The target is a winged helix DNA-binding protein from a Nitrososphaerota archaeon.

Target sequence: MSKQKYRSEIGIVLDILNLLESGGQDGVIISAISRTANESYNSVNQRCQKLVKGGLITHERNSKNCRYAITEKGIKFAAVLRQFADTVKLLDIRY

Starting nanobody, numbered sequentially like the target: QVQLVESGGGLVQAGGTLKLSCAASGSISDLDAMAWYRQAPGKQRELVASIFSYIGESYADSVKGRFTISKDNAENTLYLRMNSLKPEDTAVYYCKARKIVDYSSEHYWGQGTQVTVSS

Here is the predicted structure of the unmutated complex.
């Protein structure tokens, strides 16, 4: 049986948040996000818009190339997701 | 609008100490992060240290252990204490603040303060 749909999307979100955390206050352009998520521009953009609405990341105004930066809330959420992922890996639980 | 005014720069001998200040004023209640950047002649502006309002501090490798960023929330003033200064630290130091408005980030910069470290 597959438990992977929810877990797969969470994994993609964590990869994005980890990348954005490395970009600090200045953020990361969407092309780099697309490469990390291994997803098309349109799919990544839609995903990032959800994260913006949730307050986890912010869209940088006046950027030529769609730039996103992690917020305080996003850093906290990424830490929770990392703890979750580490625990499921330690217990050899598929998600 | 947010206004940032740096002070505390100057000329100091290698091994010396300086403390920079950045006073923030204006519509400052929504600032979620502040930082110090520096720019030496002929180089790109680089991040020196940053502070998020709740998670603490981050530093460039070149200044770790020598520089300390802090913020006085009552005075709305960001500080950079620079110890064991080296000639390589010579630059104009800029204060930066980030404000989040309507799901977008806005960035504000001070005008800079010169730090010169002589041998």
């Amino acid at each position: 049986m597959s438990k992977q749909k929810y877990r797969s999307e969470i994994g993609i979100v964590l990869d994005i948040l980890n990348l954005l955390e490395s970009g600090g206050q200045d953020g990361v352009i969407i092309s780099a996000i697309s490469r990390t998520a291994n997803e098309s521009y349109n799919s990544v953009n839609q995903r990032c818009q959800k994260l913006v609405k949730g307050g986890l990341i912010t869209h940088e105004r006046n950027s030529k190339n769609c730039r996103y930066a992690i917020t305080e809330k996003g850093i906290k959420f990424a830490a929770v997701l990392r703890q979750f992922a580490d625990t499921v890996k330690l217990l050899d639980i598929r998600y | 609008q947010v206004q940032l005014v740096e002070s505390g720069g100057g000329l100091v001998q290698a091994g010396g100490t300086l403390k920079l200040s950045c006073a923030a004023s204006g519509s400052i209640s929504d600032l979620d992060a502040m930082a110090w950047y520096r720019q030496a002649p002929g180089k790109q502006r680089e991040l020196v240290a940053s502070i998020f309002s709740y998670i603490g501090e981050s530093y460039a490798d070149s200044v770790k252990g020598r520089f300390t960023i802090s913020k006085d929330n009552a005075e709305n003033t960001l500080y950079l204490r620079m110890n064991s200064l080296k000639p390589e630290d010579t630059a104009v130091y800029y204060c930066k603040a980030r404000k989040i408005v309507d799901y977008s980030s806005e960035h504000y910069w001070g005008q800079g303060t010169q730090v010169t470290v002589s041998s």

Every structure and binding outcome here is a computer prediction, not a measurement.

## Trial 1: R98S and S105W

Both mutations fall in the binder's CDR3. R98 hydrogen-bonds to the backbone of target I70, while S105 sits against a target strand, bonding through its backbone to T58 and H59. Predicted binding deteriorates sharply versus the starting design, our first incumbent (the best design so far).

The model cannot place the variant with confidence. Serine probably lacks arginine's reach and tryptophan may crowd the strand, but their effects can't be separated.

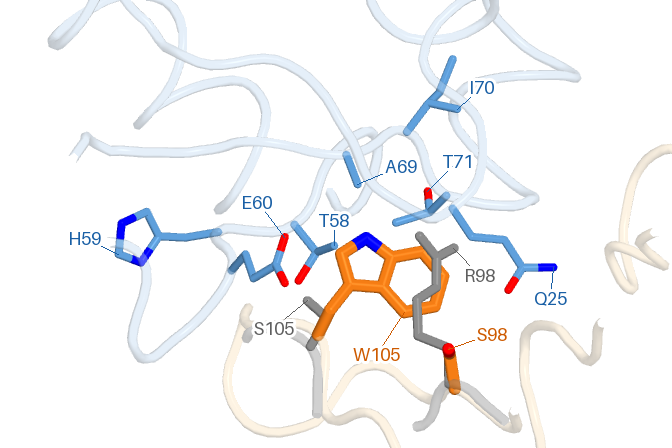
S105W and R98S, laid onto the earlier pose near target T58, H59 and I70, with old side chains gray, new ones orange and target residues blue. Dashes in these pictures mark polar contacts in a single prediction; only those that persist from model to model count as bonds in the text.

## Trial 2: S53V, Y54N, I100V and S105H

In CDR2, S53 hydrogen-bonds to E72 on a target helix, and Y54 rests against target E72 and K76. In CDR3, I100 touches target T71 and S105 lies along the strand. The predicted effect on target engagement is a reduction relative to the incumbent.

Again, no reliable pose emerges. Valine cannot replace serine's hydroxyl and histidine adds bulk beside the strand, though any of the four mutations could be responsible.

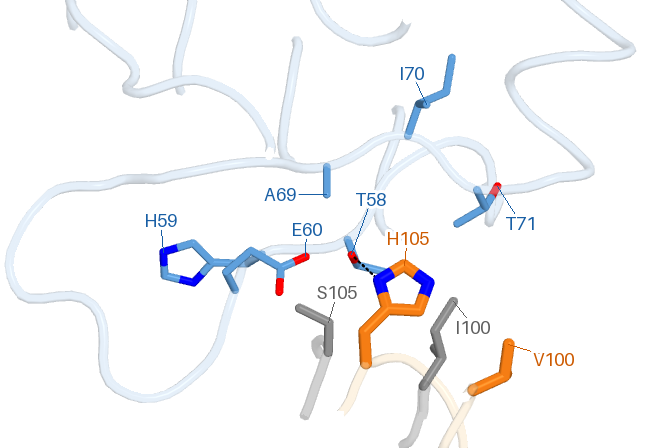
S105H and I100V beside target T58, H59, E60 and T71.

## Trial 3: M34Q and S104T

The binder's M34, in CDR1, makes a backbone hydrogen bond with target Q25, and S104, in CDR3, leans on target R61. The variant keeps roughly the same predicted affinity, so the incumbent stays.

Q34 and T104 preserve those contacts, although the binder's S53 loses its bond to target E72. A backbone bond can survive a side-chain swap, and threonine closely resembles serine, which may explain the tolerance.

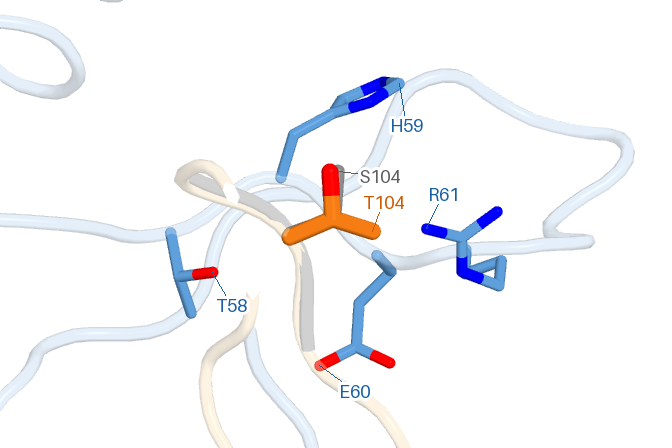
S104T with target T58, H59, E60 and R61.

## Trial 4: Y103G

In the binder's CDR3, Y103 lays its side chain against target V52 and K53, while its backbone bonds to target T58 and H59. The calculation gives tighter binding, and Y103G becomes the incumbent.

Glycine gives up the side-chain contacts but keeps the backbone bonds. The binder's I100 now reaches target T58, and S105 trades close packing with T58 for an added hydrogen bond, while S53 loses its bond to target E72. A small, flexible residue plausibly lets the loop settle better along the strand.

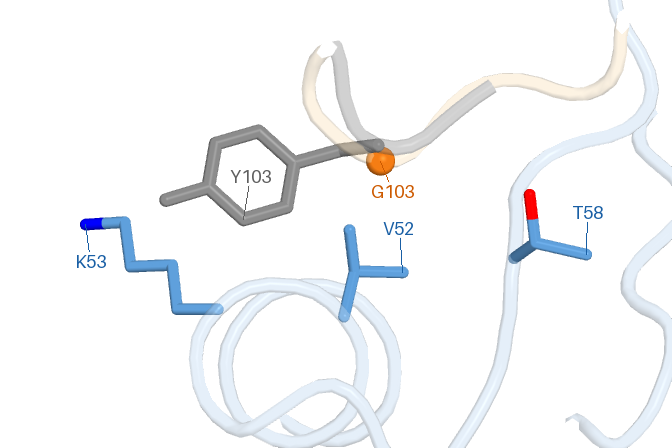
Y103G next to target V52, K53 and T58.

## Trial 5: Y54Q, K96Y, R98Y and S104R

The binder's K96 forms a salt bridge with target D26, and R98 bonds to the backbone of target Q25 and I70. Y54 only grazes target E72, as S104 does T58, H59 and R61. Modelled binding falls far below the incumbent's.

The variant has no dependable pose. Replacing two long, positive side chains with tyrosines probably disrupts their polar contacts, although neither swap is tested alone.

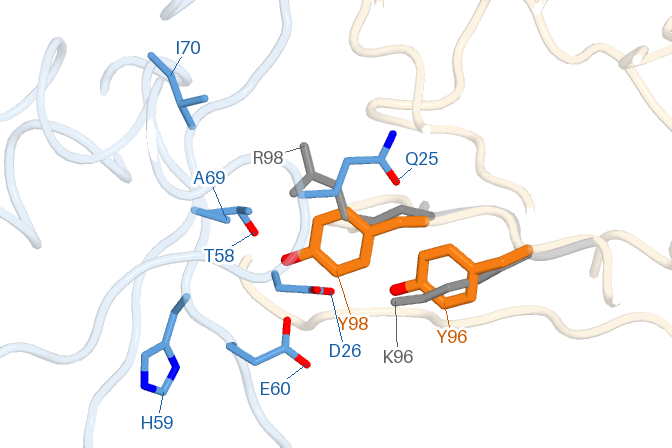
R98Y and K96Y, laid onto the earlier pose near target Q25, D26 and I70.

## Trial 6: F52Y, S53Q, I55F and G103R

The binder's F52 nestles among target Q25, I70, T71, E72 and I75. S53 brushes target E72, I55 brushes E72, I75 and K76, and G103 holds the strand through its backbone. Computed target engagement is reduced relative to the incumbent.

Y52 retains only E72 and I75, and Q53 stays marginal. F55 presses against the helix and adds a backbone bond to E72. R103 restores contact with target V52 and K53, and binder residues 104 to 106 engage target R61, but I100 loses T71. The new contacts evidently don't compensate. Putting bulk back at 103 may undo glycine's benefit, though that mutation isn't isolated.

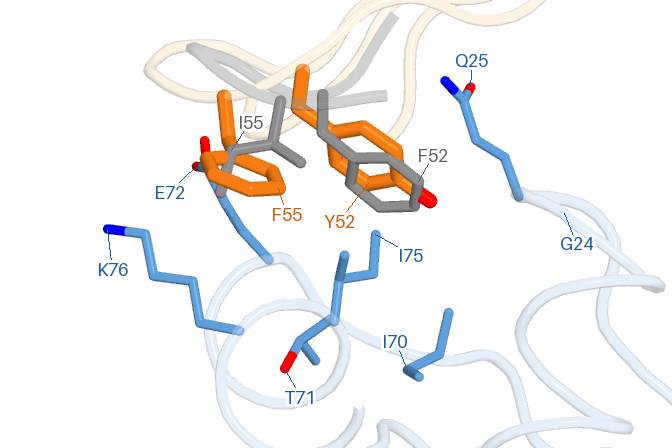
F52Y and I55F among target Q25, E72, I75 and K76.

## Trial 7: I100Q

The binder's I100 lies against target T58 and T71. With glutamine there, the variant loses a great deal of predicted affinity.

No trustworthy pose remains, and this time a single mutation is responsible. Isoleucine's compact, branched hydrocarbon likely fits the two threonines, each with a methyl group to offer, in a way a flexible polar side chain cannot.

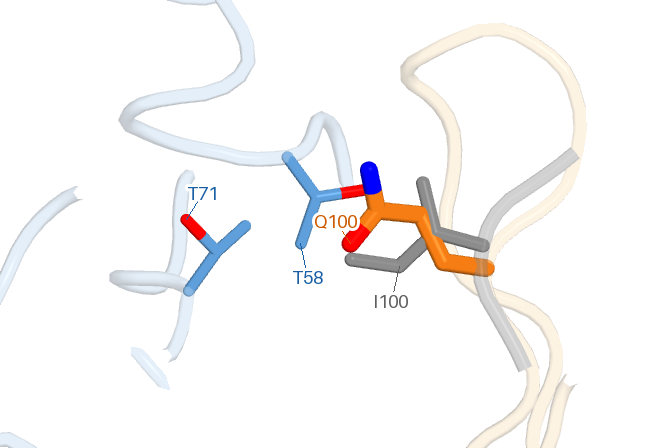
I100Q with target T58 and T71.

## Trial 8: Y54R

The binder's Y54 makes only glancing contact with target E72. Computed binding is essentially unaltered by arginine, and the incumbent stays.

R54 also just skims E72, forming no salt bridge despite the opposite charges. The binder's S53 and I55 gain contacts with E72, and S104 with target R61, for no net benefit. The side chain at 54 seems to contribute little in this pose.

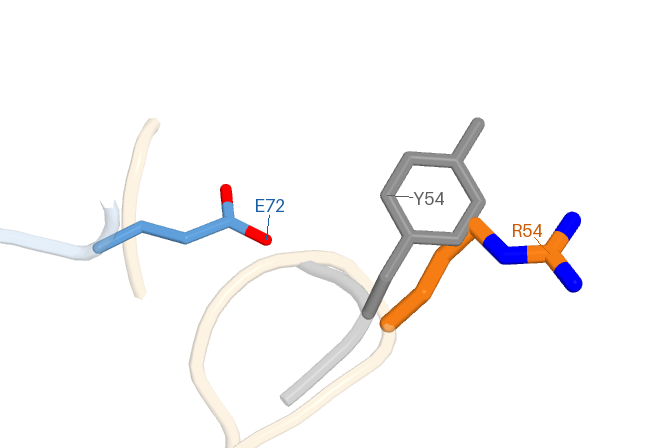
Y54R beside target E72.

## Trial 9: F52Y and S104T

The binder's F52 sits between target Q25 and the stretch from I70 to I75, while S104 lightly touches target T58, H59 and R61. Predicted binding improves over the incumbent, and both mutations carry forward.

Y52 keeps phenylalanine's partners except I70, and T104 settles against R61. The binder's I55 now rests on target E72 and forms a backbone bond with it. These modest additions, a hydroxyl and a methyl, may snug up both loops. Each appeared earlier in a combination that brought no gain, so neither can take sole credit.

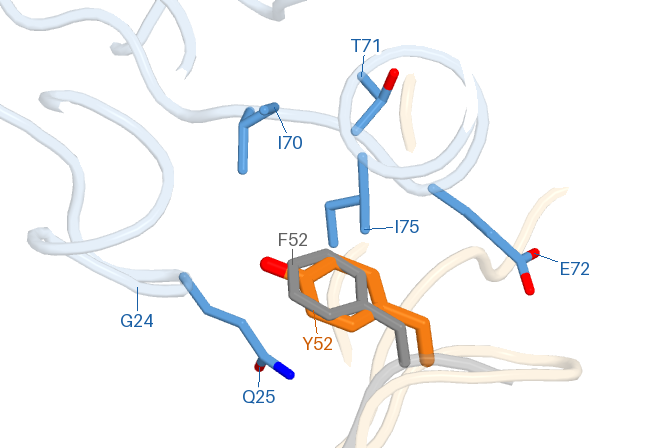
F52Y surrounded by target Q25, I70, T71, E72 and I75.

## Trial 10: Y54E and E57A

The binder's Y54 now lies against target E72 and makes a backbone bond with it, while E57, also in CDR2, has no lasting target contact. The modelled effect leaves engagement comparable to the incumbent's, so neither mutation is kept.

E54 preserves those contacts and adds a salt bridge to target K76, and the binder's S53 bonds to E72. A57 stays out of contact. Meanwhile, binder I51 and Y52 let go of target Q25, which may offset the gains.

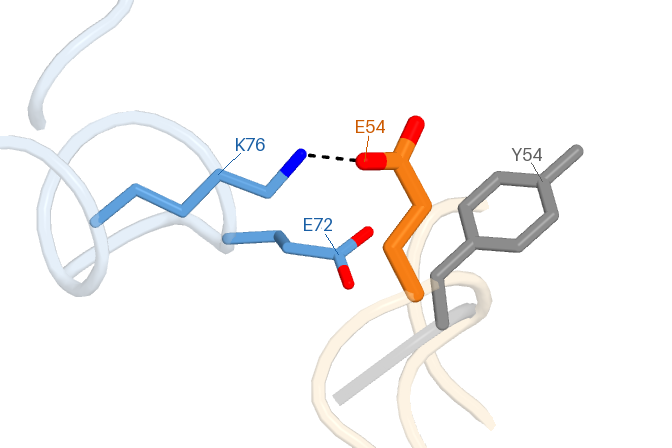
Y54E with target E72 and K76.

## Trial 11: D32Y, A33S, S58R and D102G

In CDR1, the binder's D32 grazes target T71 and E72, and A33 touches target Q25. Binder residues S58 (CDR2) and D102 (CDR3) have no consistent partners. The variant's predicted affinity drops steeply.

The model finds no convincing placement, and the sparse original contacts don't explain why. Changes to loop shape are one possibility.

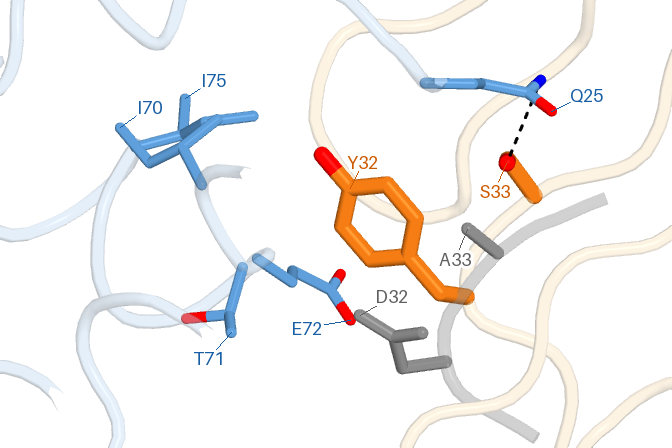
D32Y and A33S near target Q25, T71 and E72.

## Trial 12: S50T, S53N, Y54E and S58R

All four mutations are in the binder's CDR2. S50 skims target Q25, S53 skims target E72, Y54 rests on E72 with a backbone bond, and S58 has no steady partner. The computed result is tighter binding, making this the new incumbent.

T50 sits against Q25, and N53 gains a backbone bond to E72. E54 keeps its backbone bond and bridges to target K76, at the price of lying near E72's like charge. R58 lightly touches target E21 and I75. Around Q25, binder K96 gains a hydrogen bond while A33, M34 and I51 lose contact. A better grip on the helix may be the reason, but Y54E brought no gain in trial 10, so the credit belongs to the set.

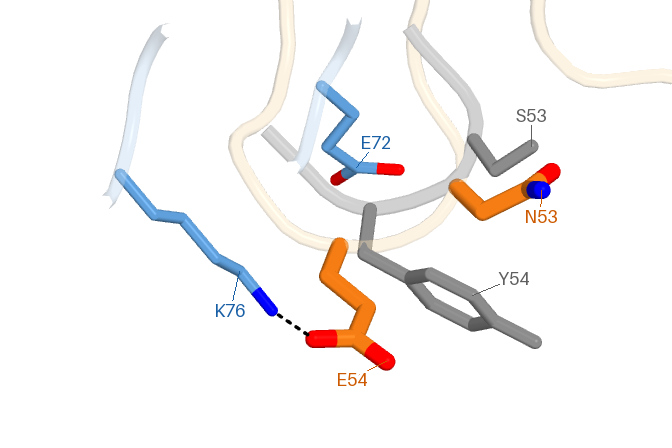
Y54E and S53N alongside target E72 and K76.

## Trial 13: S105L

The binder's S105 hydrogen-bonds to target T58 and E60, in addition to its backbone bonds with T58 and H59. With leucine, predicted binding deteriorates badly versus the incumbent.

L105 touches T58 and keeps the backbone pairing with H59, but the other bonds disappear. Binder R98 gains contact with target Q25, while I100 loses T58 and the framework residue Y37 loses its bond to target D26. Serine's small size and hydroxyl both seem to matter here.

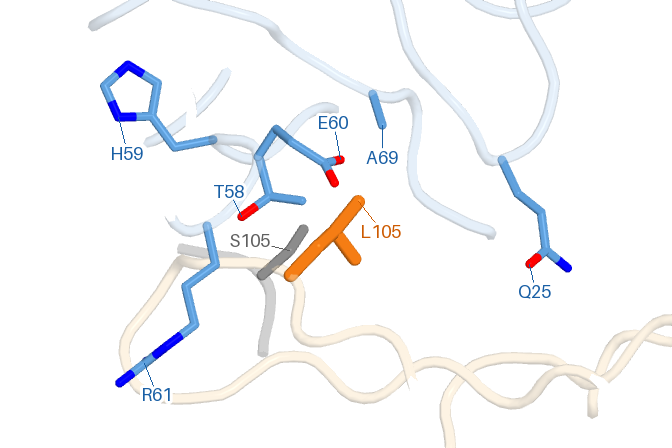
S105L against target T58, H59 and E60.

## Trial 14: N53F, R98A, I100P and G103M

The binder's N53 has a backbone bond with target E72, R98 bonds to the backbone of target I70, I100 contacts target T58 and T71, and G103 pairs with the strand. Predicted engagement is greatly reduced relative to the incumbent.

The pose becomes uncertain. Alanine removes arginine's hydrogen-bonding group, proline constrains the loop, and methionine returns bulk to 103. Any of these, or F53, could contribute.

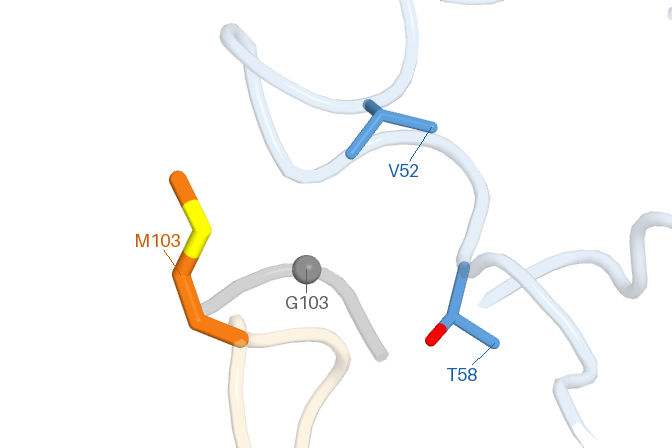
G103M near target V52 and T58.

## Trial 15: D32L and S105R

The binder's D32 sits at the fringe of target T71 and E72, while S105 bonds to target T58, H59 and E60. The variant suffers a large loss of predicted affinity.

It cannot be positioned reliably. Arginine might seem a natural partner for E60, but it is probably too large for serine's spot. D32L may share the blame.

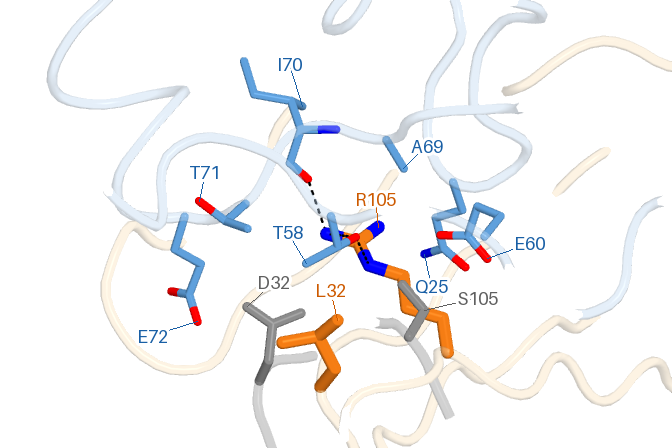
S105R and D32L with target T58, E60, T71 and E72.

## Trial 16: I100Y

This mutation replaces the binder isoleucine that contacts target T58 and T71 with an aromatic ring. Computed binding is much weaker than the incumbent's.

Y100 still touches both threonines. Binder A33 regains target Q25, T104 adds a backbone bond to T58, and K96 swaps its bond to Q25 for a salt bridge with target D26. These contacts don't explain the drop. Together with I100Q, the result suggests the site prefers isoleucine's particular shape.

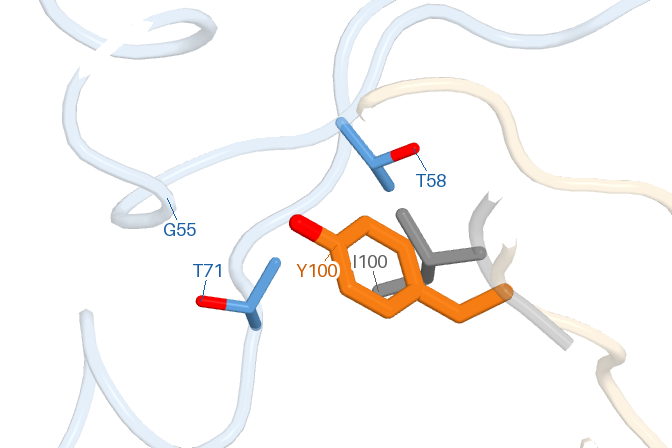
I100Y near target G55, T58 and T71.

## Trial 17: K96H and S105N

The binder's K96 hydrogen-bonds to target Q25, and S105 ties into target T58, H59 and E60. Predicted binding declines versus the incumbent.

H96 only brushes Q25. N105 still hydrogen-bonds to T58 and E60 but loses serine's backbone bonds, and binder G103 loses its own to T58. Binder D32 also ends up near the like charge of target E72. Even a modestly larger polar residue may disturb the strand pairing, though histidine's shorter reach could matter too.

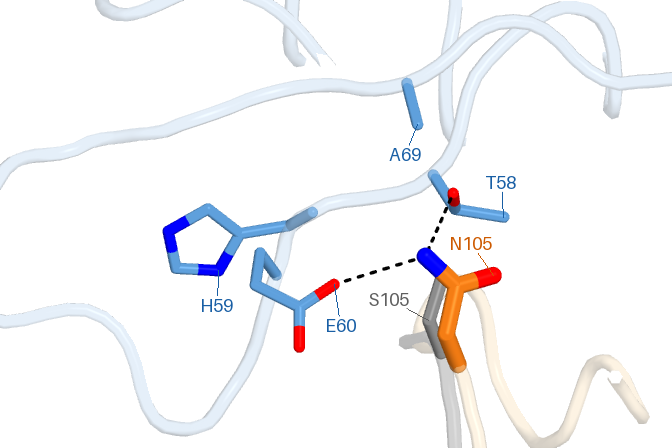
S105N beside target T58, H59 and E60.

## The final design

The best design overall comes from trial 12 and carries S50T, F52Y, S53N, Y54E, S58R, Y103G and S104T. It has a confidently modelled interface and is predicted to bind far better than the start.

Final sequence: QVQLVESGGGLVQAGGTLKLSCAASGSISDLDAMAWYRQAPGKQRELVATIYNEIGERYADSVKGRFTISKDNAENTLYLRMNSLKPEDTAVYYCKARKIVDGTSEHYWGQGTQVTVSS

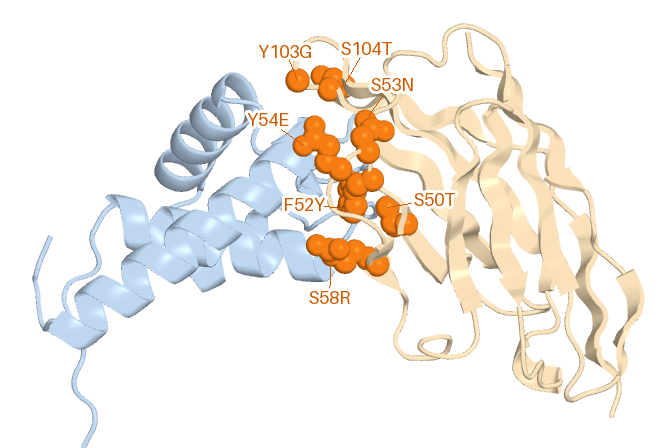
The whole final complex, with the target pale blue, the binder pale orange and side chains that differ from the start shown as orange spheres.

The predictions favor a CDR3 that lies closely along target T58, H59 and E60. That means glycine at binder position 103, a small hydroxyl-bearing serine at 105, and isoleucine at 100 against target T58 and T71. Threonine at 104 suits target R61, and H107 bonds to E60. The long, positive K96 and R98 reach target Q25 and the I70 backbone, though they were only ever mutated alongside other positions.

In CDR2, the favored combination puts T50 against target Q25, aromatic Y52 and hydrophobic I55 against the helix at E72 and I75, and backbone bonds from positions 53 to 55 onto E72. Position 54 is more forgiving, with glutamate able to pair with target K76. Framework Y37 adds a hydrogen bond to target D26.

The predictions argue against larger residues at binder position 105, polar or aromatic replacements at 100, and bulk at 103. Extra contacts count for little if they unsettle the loop's fit along the target strand.